The target is a nucleotide pyrophosphohydrolase from Erysipelotrichales.

Target sequence: MTAFFDKEAIYMQNTVKRFVMQNSLERNEKIWYIDLVSEIGELGKEILKETDYGKKDYALHETSVEEMDDCLFSLLALCCEMNIEAEKALTYAINKYQKRKKCKGDIGSNN

Starting binder: SSLFDVALQLEEDFGDVFFKGVTTDDLKEVIEKLEDAIEDLENNEELDGDEEEREIRQIALDVLRAKLVRKRAKLYRRENQ

This is the structural model for those sequences.
Amino acid sequence: MTAFFDKEAIYMQNTVKRFVMQNSLERNEKIWYIDLVSEIGELGKEILKETDYGKKDYALHETSVEEMDDCLFSLLALCCEMNIEAEKALTYAINKYQKRKKCKGDIGSNN
Amino acid sequence: SSLFDVALQLEEDFGDVFFKGVTTDDLKEVIEKLEDAIEDLENNEELDGDEEEREIRQIALDVLRAKLVRKRAKLYRRENQ
């Protein structure tokens, strides 16, 4: 049962890896990092546009999904180049947050 | 300079080229802008700056080409539903 959910996370990254290979997009981690930052920049522009530079609350538009898709692609491609399994990295971070929460609780009790 | 500074420079230089739209016409316009930007970078051999400037130009080419492939794949899918 749990192995099936792990496969969903692995599926996303493997799909990106396959697309990179099929389209001769092999790059290094420097290129994918820079690509990611540019896509985050484009997402920022979309947020500003959709909020009319702070004059209204954000509303979801199709262009927001497109910019988020590009950000996700670039991040997963970067993970591939760095030999990082994105699912494991996220799991490690979540475990670390949970450990810090327990440690802060213990420290707050003065032990 | 850091990789982040390089990325900021690319965004400043090519931000209008990176602009996204949802329509097929928007996508075609982005593709044309990417093609033009890549051609300009490829044809400027006289931009013989120092080693850092040449590296930044090559990074820009690698990034723009990767974006172009993705945009063309998106266009193909939209037109072949």
């Amino acid at each position: 049962m749990t192995a099936f959910f792990d496969k969903e996370a692995i599926y996303m990254q493997n799909t990106v890896k396959r697309f990179v290979m099929q389209n001769s997009l092999e790059r290094n981690e420097k290129i994918w990092y820079i690509d990611l930052v540019s896509e985050i920049g484009e997402l920022g522009k979309e947020i500003l546009k959709e909020t009319d530079y702070g004059k209204k609350d954000y509303a979801l538009h199709e262009t927001s999904v497109e910019e988020m898709d590009d950000c996700l692609f670039s991040l997963l491609a970067l993970c591939c180049e760095m030999n990082i399994e994105a699912e494991k990295a996220l799991t490690y971070a979540i475990n670390k947050y949970q450990k810090r929460k327990k440690c802060k609780g213990d420290i707050g009790s003065n032990n | 300079s850091s990789l982040f500074d390089v990325a900021l420079q690319l965004e400043e230089d090519f931000g209008d080229v990176f602009f996204k739209g949802v329509t097929t016409d928007d996508l075609k316009e982005v593709i044309e802008k990417l093609e033009d930007a890549i051609e300009d970078l490829e044809n400027n051999e006289e931009l013989d700056g120092d080693e850092e400037e040449r590296e930044i130009r090559q990074i820009a080419l690698d990034v723009l080409r990767a974006k172009l492939v993705r945009k063309r794949a998106k266009l193909y899918r939209r037109e072949n539903q």

All structures and effects on binding described here are computed predictions, not measurements.

## Trial 1: positions 4 and 70

Binder phenylalanine 4 goes to tyrosine and arginine 70 to phenylalanine. Phe4 rests on target Val37, while Arg70 lies against target Phe19 and Phe73, forms salt bridges with Asp35 and Glu39, and hydrogen-bonds to Ser74. The variant is predicted to lose much of the starting binder's affinity. No reliable pose emerges, plausibly because a phenyl ring cannot replace arginine's polar bonds, though Tyr4 may contribute.

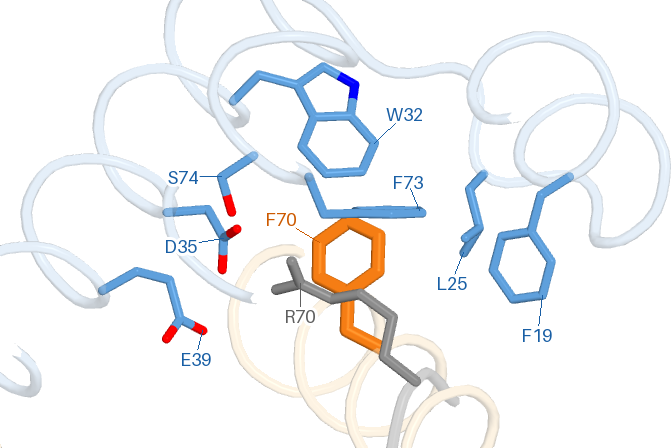
Arginine 70 to phenylalanine near target Asp35, Glu39 and Phe73, with the old side chain gray, the new orange and target residues blue. Throughout, dashed lines are the polar contacts of just the one model drawn; the description keeps to bonds found in a majority of the models.

## Trial 2: positions 70 and 74

Binder arginine 70 goes to histidine, and lysine 74, paired with target Glu66, to arginine. Predicted binding is far weaker than for the starting binder. His70 hydrogen-bonds to target Asp35 and Ser74 but forms no salt bridges, while Arg74 pairs with target Glu66 and Asp70. Hydrogen bonds alone seem insufficient at position 70.

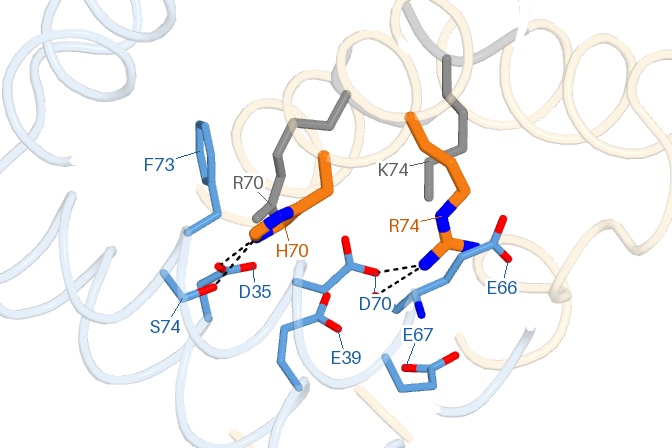
Arginine 70 to histidine and lysine 74 to arginine, near target Asp35, Glu66 and Asp70.

## Trial 3: positions 22 and 50

In the binder's loops, valine 22 goes to lysine and aspartate 50 to serine. Val22 touches target Glu62 and Thr63; Asp50 has no lasting contact. Carrying both mutations, the binder is expected to attach more firmly, and it becomes the current lead. Lys22 retains the contact with target Thr63, while binder Lys20 loses its bridge to target Glu67. Both mutations make the binder more positive, which may suit this acidic surface, but neither is tested alone.

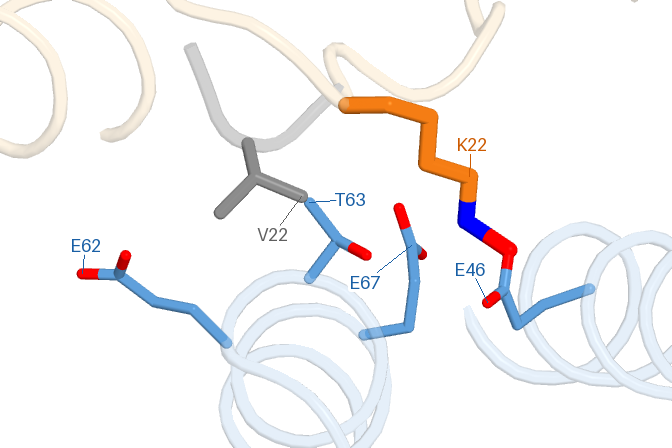
Valine 22 to lysine, near target Glu46, Thr63 and Glu67.

## Trial 4: positions 22 and 70

Binder lysine 22, against target Thr63, goes to leucine, and arginine 70, bonded to target Asp35 and Ser74, to tyrosine. The variant is predicted to be strongly affinity-lowering. Its placement is uncertain, perhaps because two positive charges disappear beside target carboxylates.

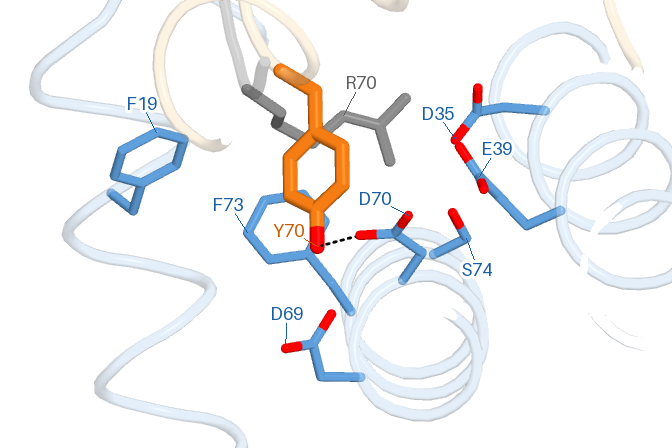
Arginine 70 to tyrosine, near target Asp35, Phe73 and Ser74.

## Trial 5: positions 70 and 74

Binder arginine 70 goes to glutamate and lysine 74 to arginine. In the current lead, the former pairs with target Asp35, the latter with target Asp69 and Asp70. The variant suffers a large loss of predicted affinity. No dependable complex forms in the model; Glu70 probably repels the acids that arginine attracts.

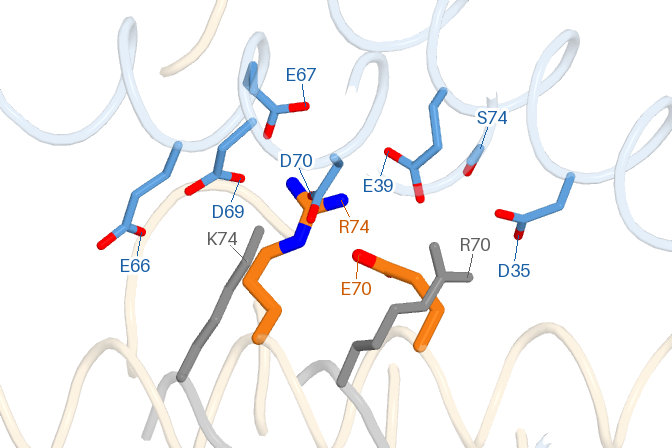
Arginine 70 to glutamate and lysine 74 to arginine, overlaid on the earlier pose near target Asp35, Asp69 and Asp70.

## Trial 6: positions 62 and 65

Binder aspartate 62 goes to methionine and arginine 65 to glutamate. Asp62 touches target Arg27 and Ile31, with a backbone hydrogen bond to Arg27, which binder Arg65 only grazes. Modelled binding is about the same as for the current lead, which stays. Met62 preserves these contacts, suggesting that they do not require a carboxylate.

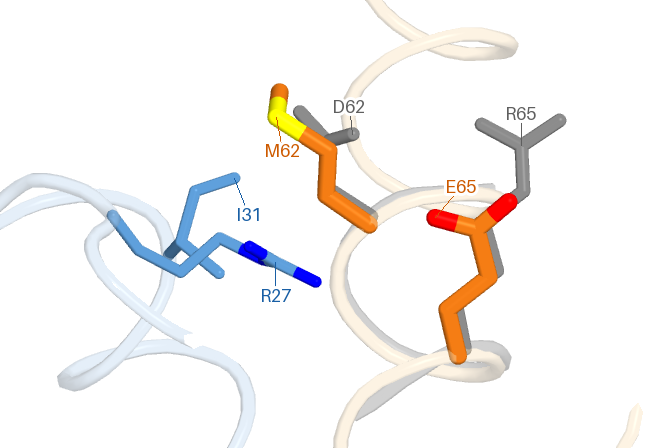
Aspartate 62 to methionine and arginine 65 to glutamate, near target Arg27 and Ile31.

## Trial 7: positions 11 and 71

Binder glutamate 11 goes to asparagine and lysine 71 to arginine. Glu11 pairs with target Lys45 but sits near the like-charged Glu42; Lys71 pairs with target Asp70. The binder is expected to attach about as firmly, and neither mutation is kept. Asn11 touches target Ser38, and Arg71 adds a bridge to target Glu39. Removing Glu11 ends both an attraction and a repulsion, which may cancel.

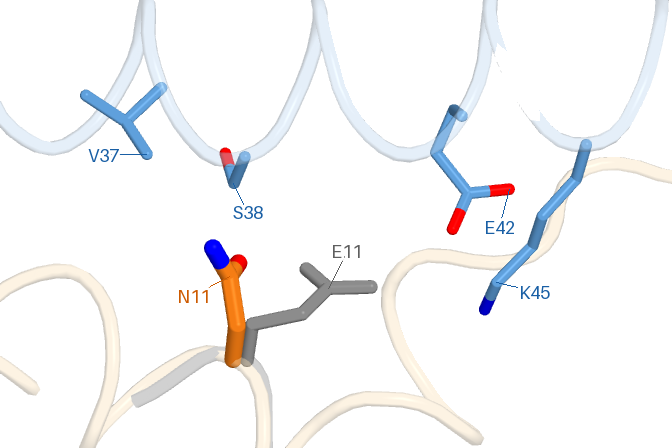
Glutamate 11 to asparagine, near target Ser38, Glu42 and Lys45.

## Trial 8: positions 22 and 55

Binder lysine 22, against target Thr63, goes to methionine, and glutamate 55, paired with target Lys30, to lysine. The prediction classes this variant as sharply affinity-lowering. It has no trustworthy pose. Reversing the charge opposite target Lys30 is a likely cause, as is losing binder Lys22.

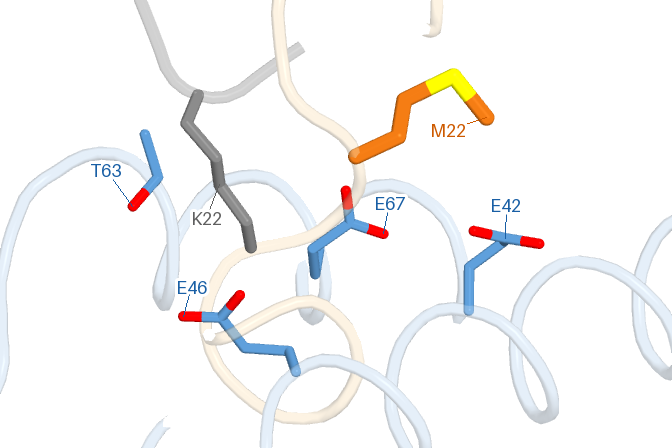
Lysine 22 to methionine, overlaid on the earlier pose near target Glu46, Thr63 and Glu67.

## Trial 9: positions 7 and 11

In the binder's first helix, alanine 7 goes to valine and glutamate 11 to leucine. Ala7 nestles against target Ile34 and Val37, and Glu11 pairs with target Lys45. The variant loses predicted affinity. Val7 retains only target Ile34, binder Val6 slips off that residue, and Leu11 finds no steady partner. The branched valine may hold the helix away.

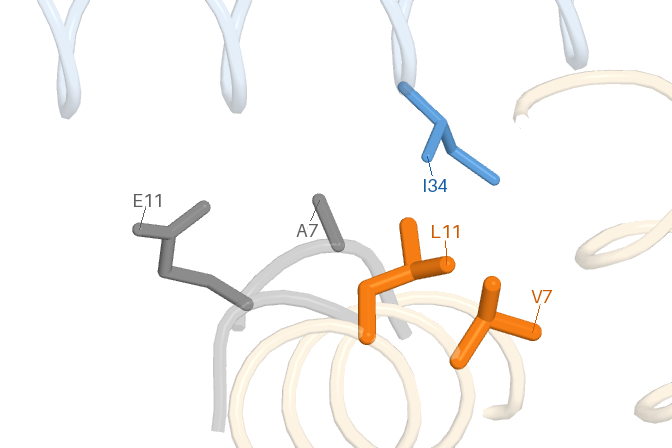
Alanine 7 to valine and glutamate 11 to leucine near target Ile34, with the old binder overlaid on the new pose.

## Trial 10: positions 64 and 66

In the binder's third helix, leucine 64 goes to phenylalanine and alanine 66 to isoleucine. Leu64 has no steady contact, and Ala66 only brushes target Leu25, Arg27 and Trp32. With both in place, predicted binding is stronger, making this the current lead. Ile66 sits against those residues and target Asp35, and binder Asp62 gains a salt bridge to target Arg27. Fuller packing may help, though Phe64, still off the interface, could act indirectly.

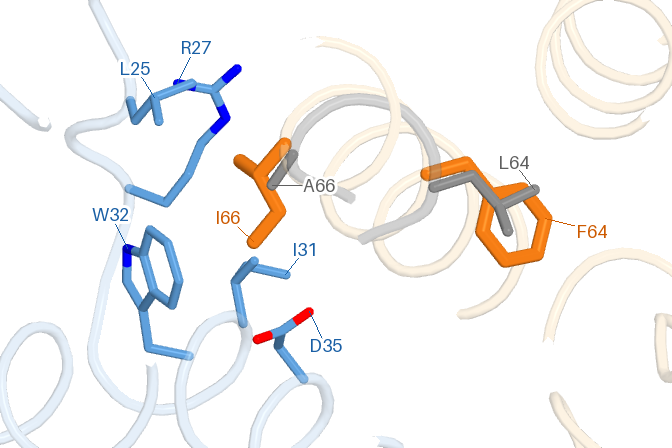
Alanine 66 to isoleucine and leucine 64 to phenylalanine, with target Leu25, Arg27 and Trp32.

## Trial 11: positions 11 and 55

Binder glutamate 11 goes to phenylalanine and glutamate 55 to tryptophan. The glutamates pair with target Lys45 and Lys30, respectively. The binder is expected to attach far less firmly. Neither ring finds a stable contact, and binder Phe4, Val6 and Ala7 lose packing at target Ile34 or Val37. The lost salt bridges and loosened first helix probably both matter.

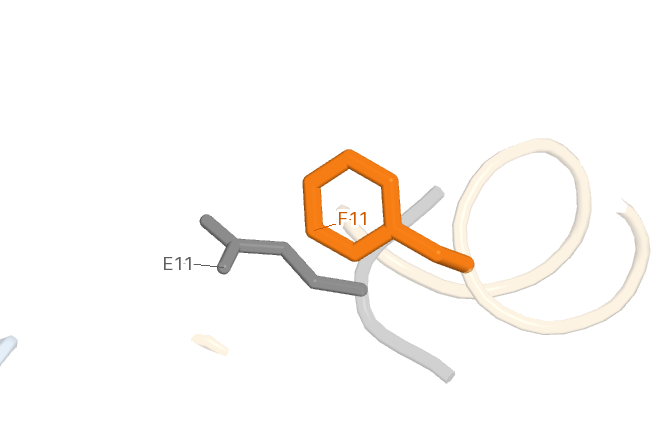
Glutamate 11 to phenylalanine, with the old binder overlaid on the new pose and no target residue close enough to draw.

## Trial 12: positions 51 and 66

Binder glutamate 51, without a steady contact, goes to proline, and isoleucine 66, against target Leu25, Arg27, Trp32 and Asp35, returns to alanine. The variant is computed to be roughly affinity-preserving and is not adopted. Ala66 again only skims the target. The contacts do not explain this tolerance, which cautions against crediting Ile66 alone for the earlier gain.

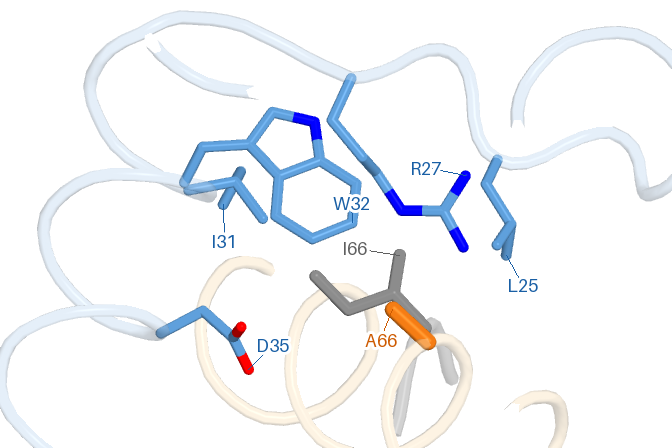
Isoleucine 66 to alanine, near target Leu25, Arg27 and Trp32.

## Trial 13: positions 66 and 67

Binder isoleucine 66 and lysine 67 both go to histidine. Ile66 covers the patch around target Trp32; Lys67 bridges target Asp35 and Glu39 and hydrogen-bonds to Ser38. The variant loses a great deal of predicted affinity. It cannot be placed reliably. Histidine, shorter and mostly neutral, probably cannot replace Lys67, and may also fit poorly at 66.

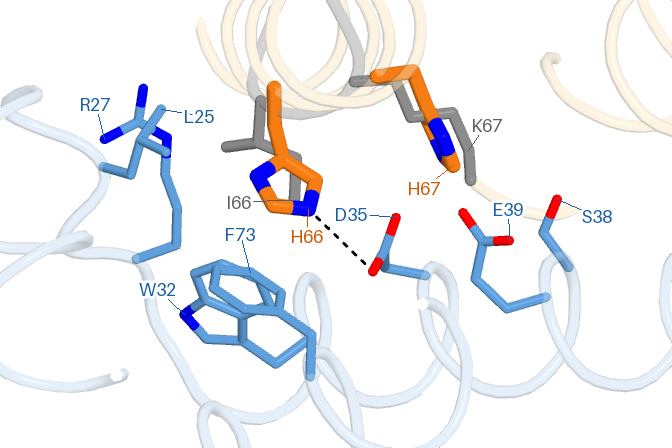
Isoleucine 66 and lysine 67 to histidine, near target Trp32, Asp35 and Glu39.

## Trial 14: positions 3 and 70

Binder leucine 3, against target Lys30 and Tyr33, goes to histidine, and arginine 70, bonded to target Asp35, Asp70 and Ser74, to isoleucine. Modelled binding is far weaker than for the current lead. His3 keeps its neighbours, whereas Ile70 touches only target Phe73, pointing to arginine's lost polar bonds as the likelier cause.

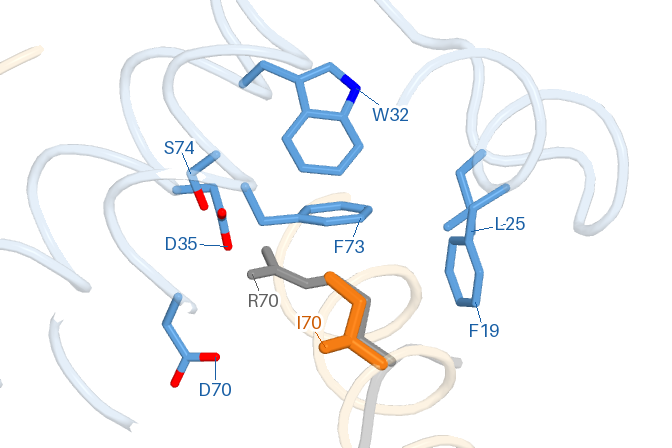
Arginine 70 to isoleucine, near target Asp35, Asp70 and Phe73.

## Trial 15: positions 19 and 39

Binder phenylalanine 19, a loop residue grazing target Glu42, goes to proline, and binder glutamate 39, off the interface in the second helix, to aspartate. Attachment is predicted to be about equally firm, so the current lead stays. Contacts are unchanged, suggesting that both positions are peripheral.

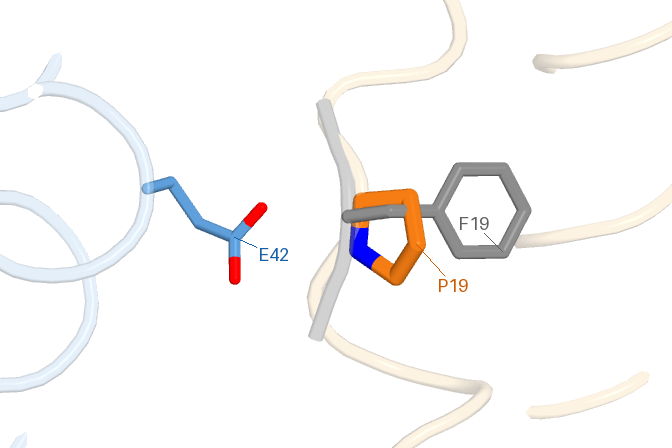
Binder phenylalanine 19 to proline, near target Glu42.

## Trial 16: positions 11 and 56

Binder glutamate 11, between target Glu42 and Lys45, goes to lysine, and isoleucine 56, with no steady contact, to leucine. The variant is modelled as roughly affinity-preserving and is not kept. Lys11 pairs with target Glu42 but approaches Lys45, apparently trading one attraction and repulsion for another.

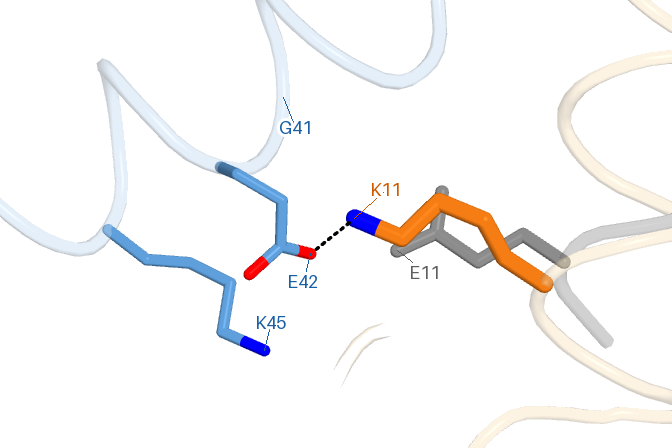
Glutamate 11 to lysine, near target Glu42 and Lys45.

## Trial 17: positions 6 and 11

Binder valine 6, against target Ile34, goes to isoleucine, and glutamate 11, paired with target Lys45, to lysine. The variant roughly keeps its predicted affinity, and the current lead stands. Ile6 touches the same residue and Lys11 again switches to target Glu42, so the extra carbon at position 6 seems to add little.

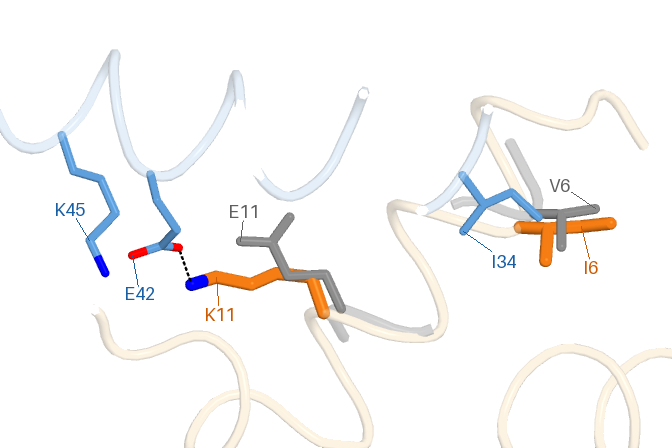
Valine 6 to isoleucine and glutamate 11 to lysine, near target Ile34, Glu42 and Lys45.

## The resulting binder

The best design comes from trial 10 and is predicted to bind far better than the start. It carries valine 22 to lysine, aspartate 50 to serine, leucine 64 to phenylalanine and alanine 66 to isoleucine.

Final binder: SSLFDVALQLEEDFGDVFFKGKTTDDLKEVIEKLEDAIEDLENNEELDGSEEEREIRQIALDVFRIKLVRKRAKLYRRENQ

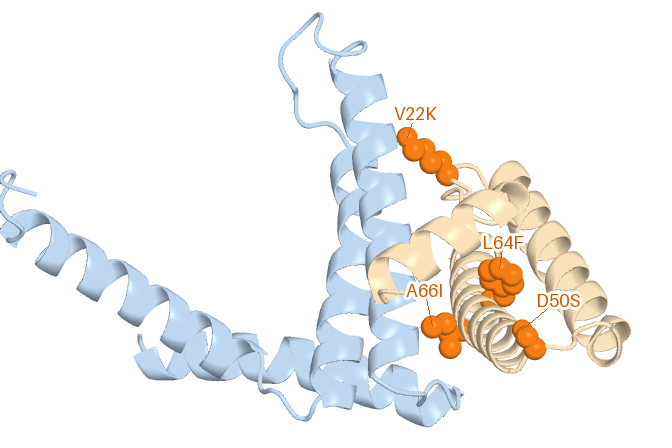
The final complex, with the target pale blue, the binder pale orange and mutated side chains as orange spheres.

## What the predictions favor

The predictions favor long, positive side chains on the binder's third helix: Arg70 facing target Asp35, Asp70 and Ser74, and Lys67 facing target Asp35 and Glu39. Every replacement of either fares far worse, though always alongside another mutation. Lysine is also favored at binder position 22, which reaches target Glu46 and Glu67 in the final model, as is glutamate at 55, opposite target Lys30.

Nonpolar binder residues 3, 4, 6 and 7 cover the target helix around Tyr33, Ile34 and Val37, with alanine the safer choice at 7. Binder Ile66 fills the patch by target Leu25 and Trp32, although alanine is tolerated. Position 11 accepts polar residues of either charge or none. The predictions argue against hydrophobic residues at 11, replacing Glu55, and above all giving up Arg70.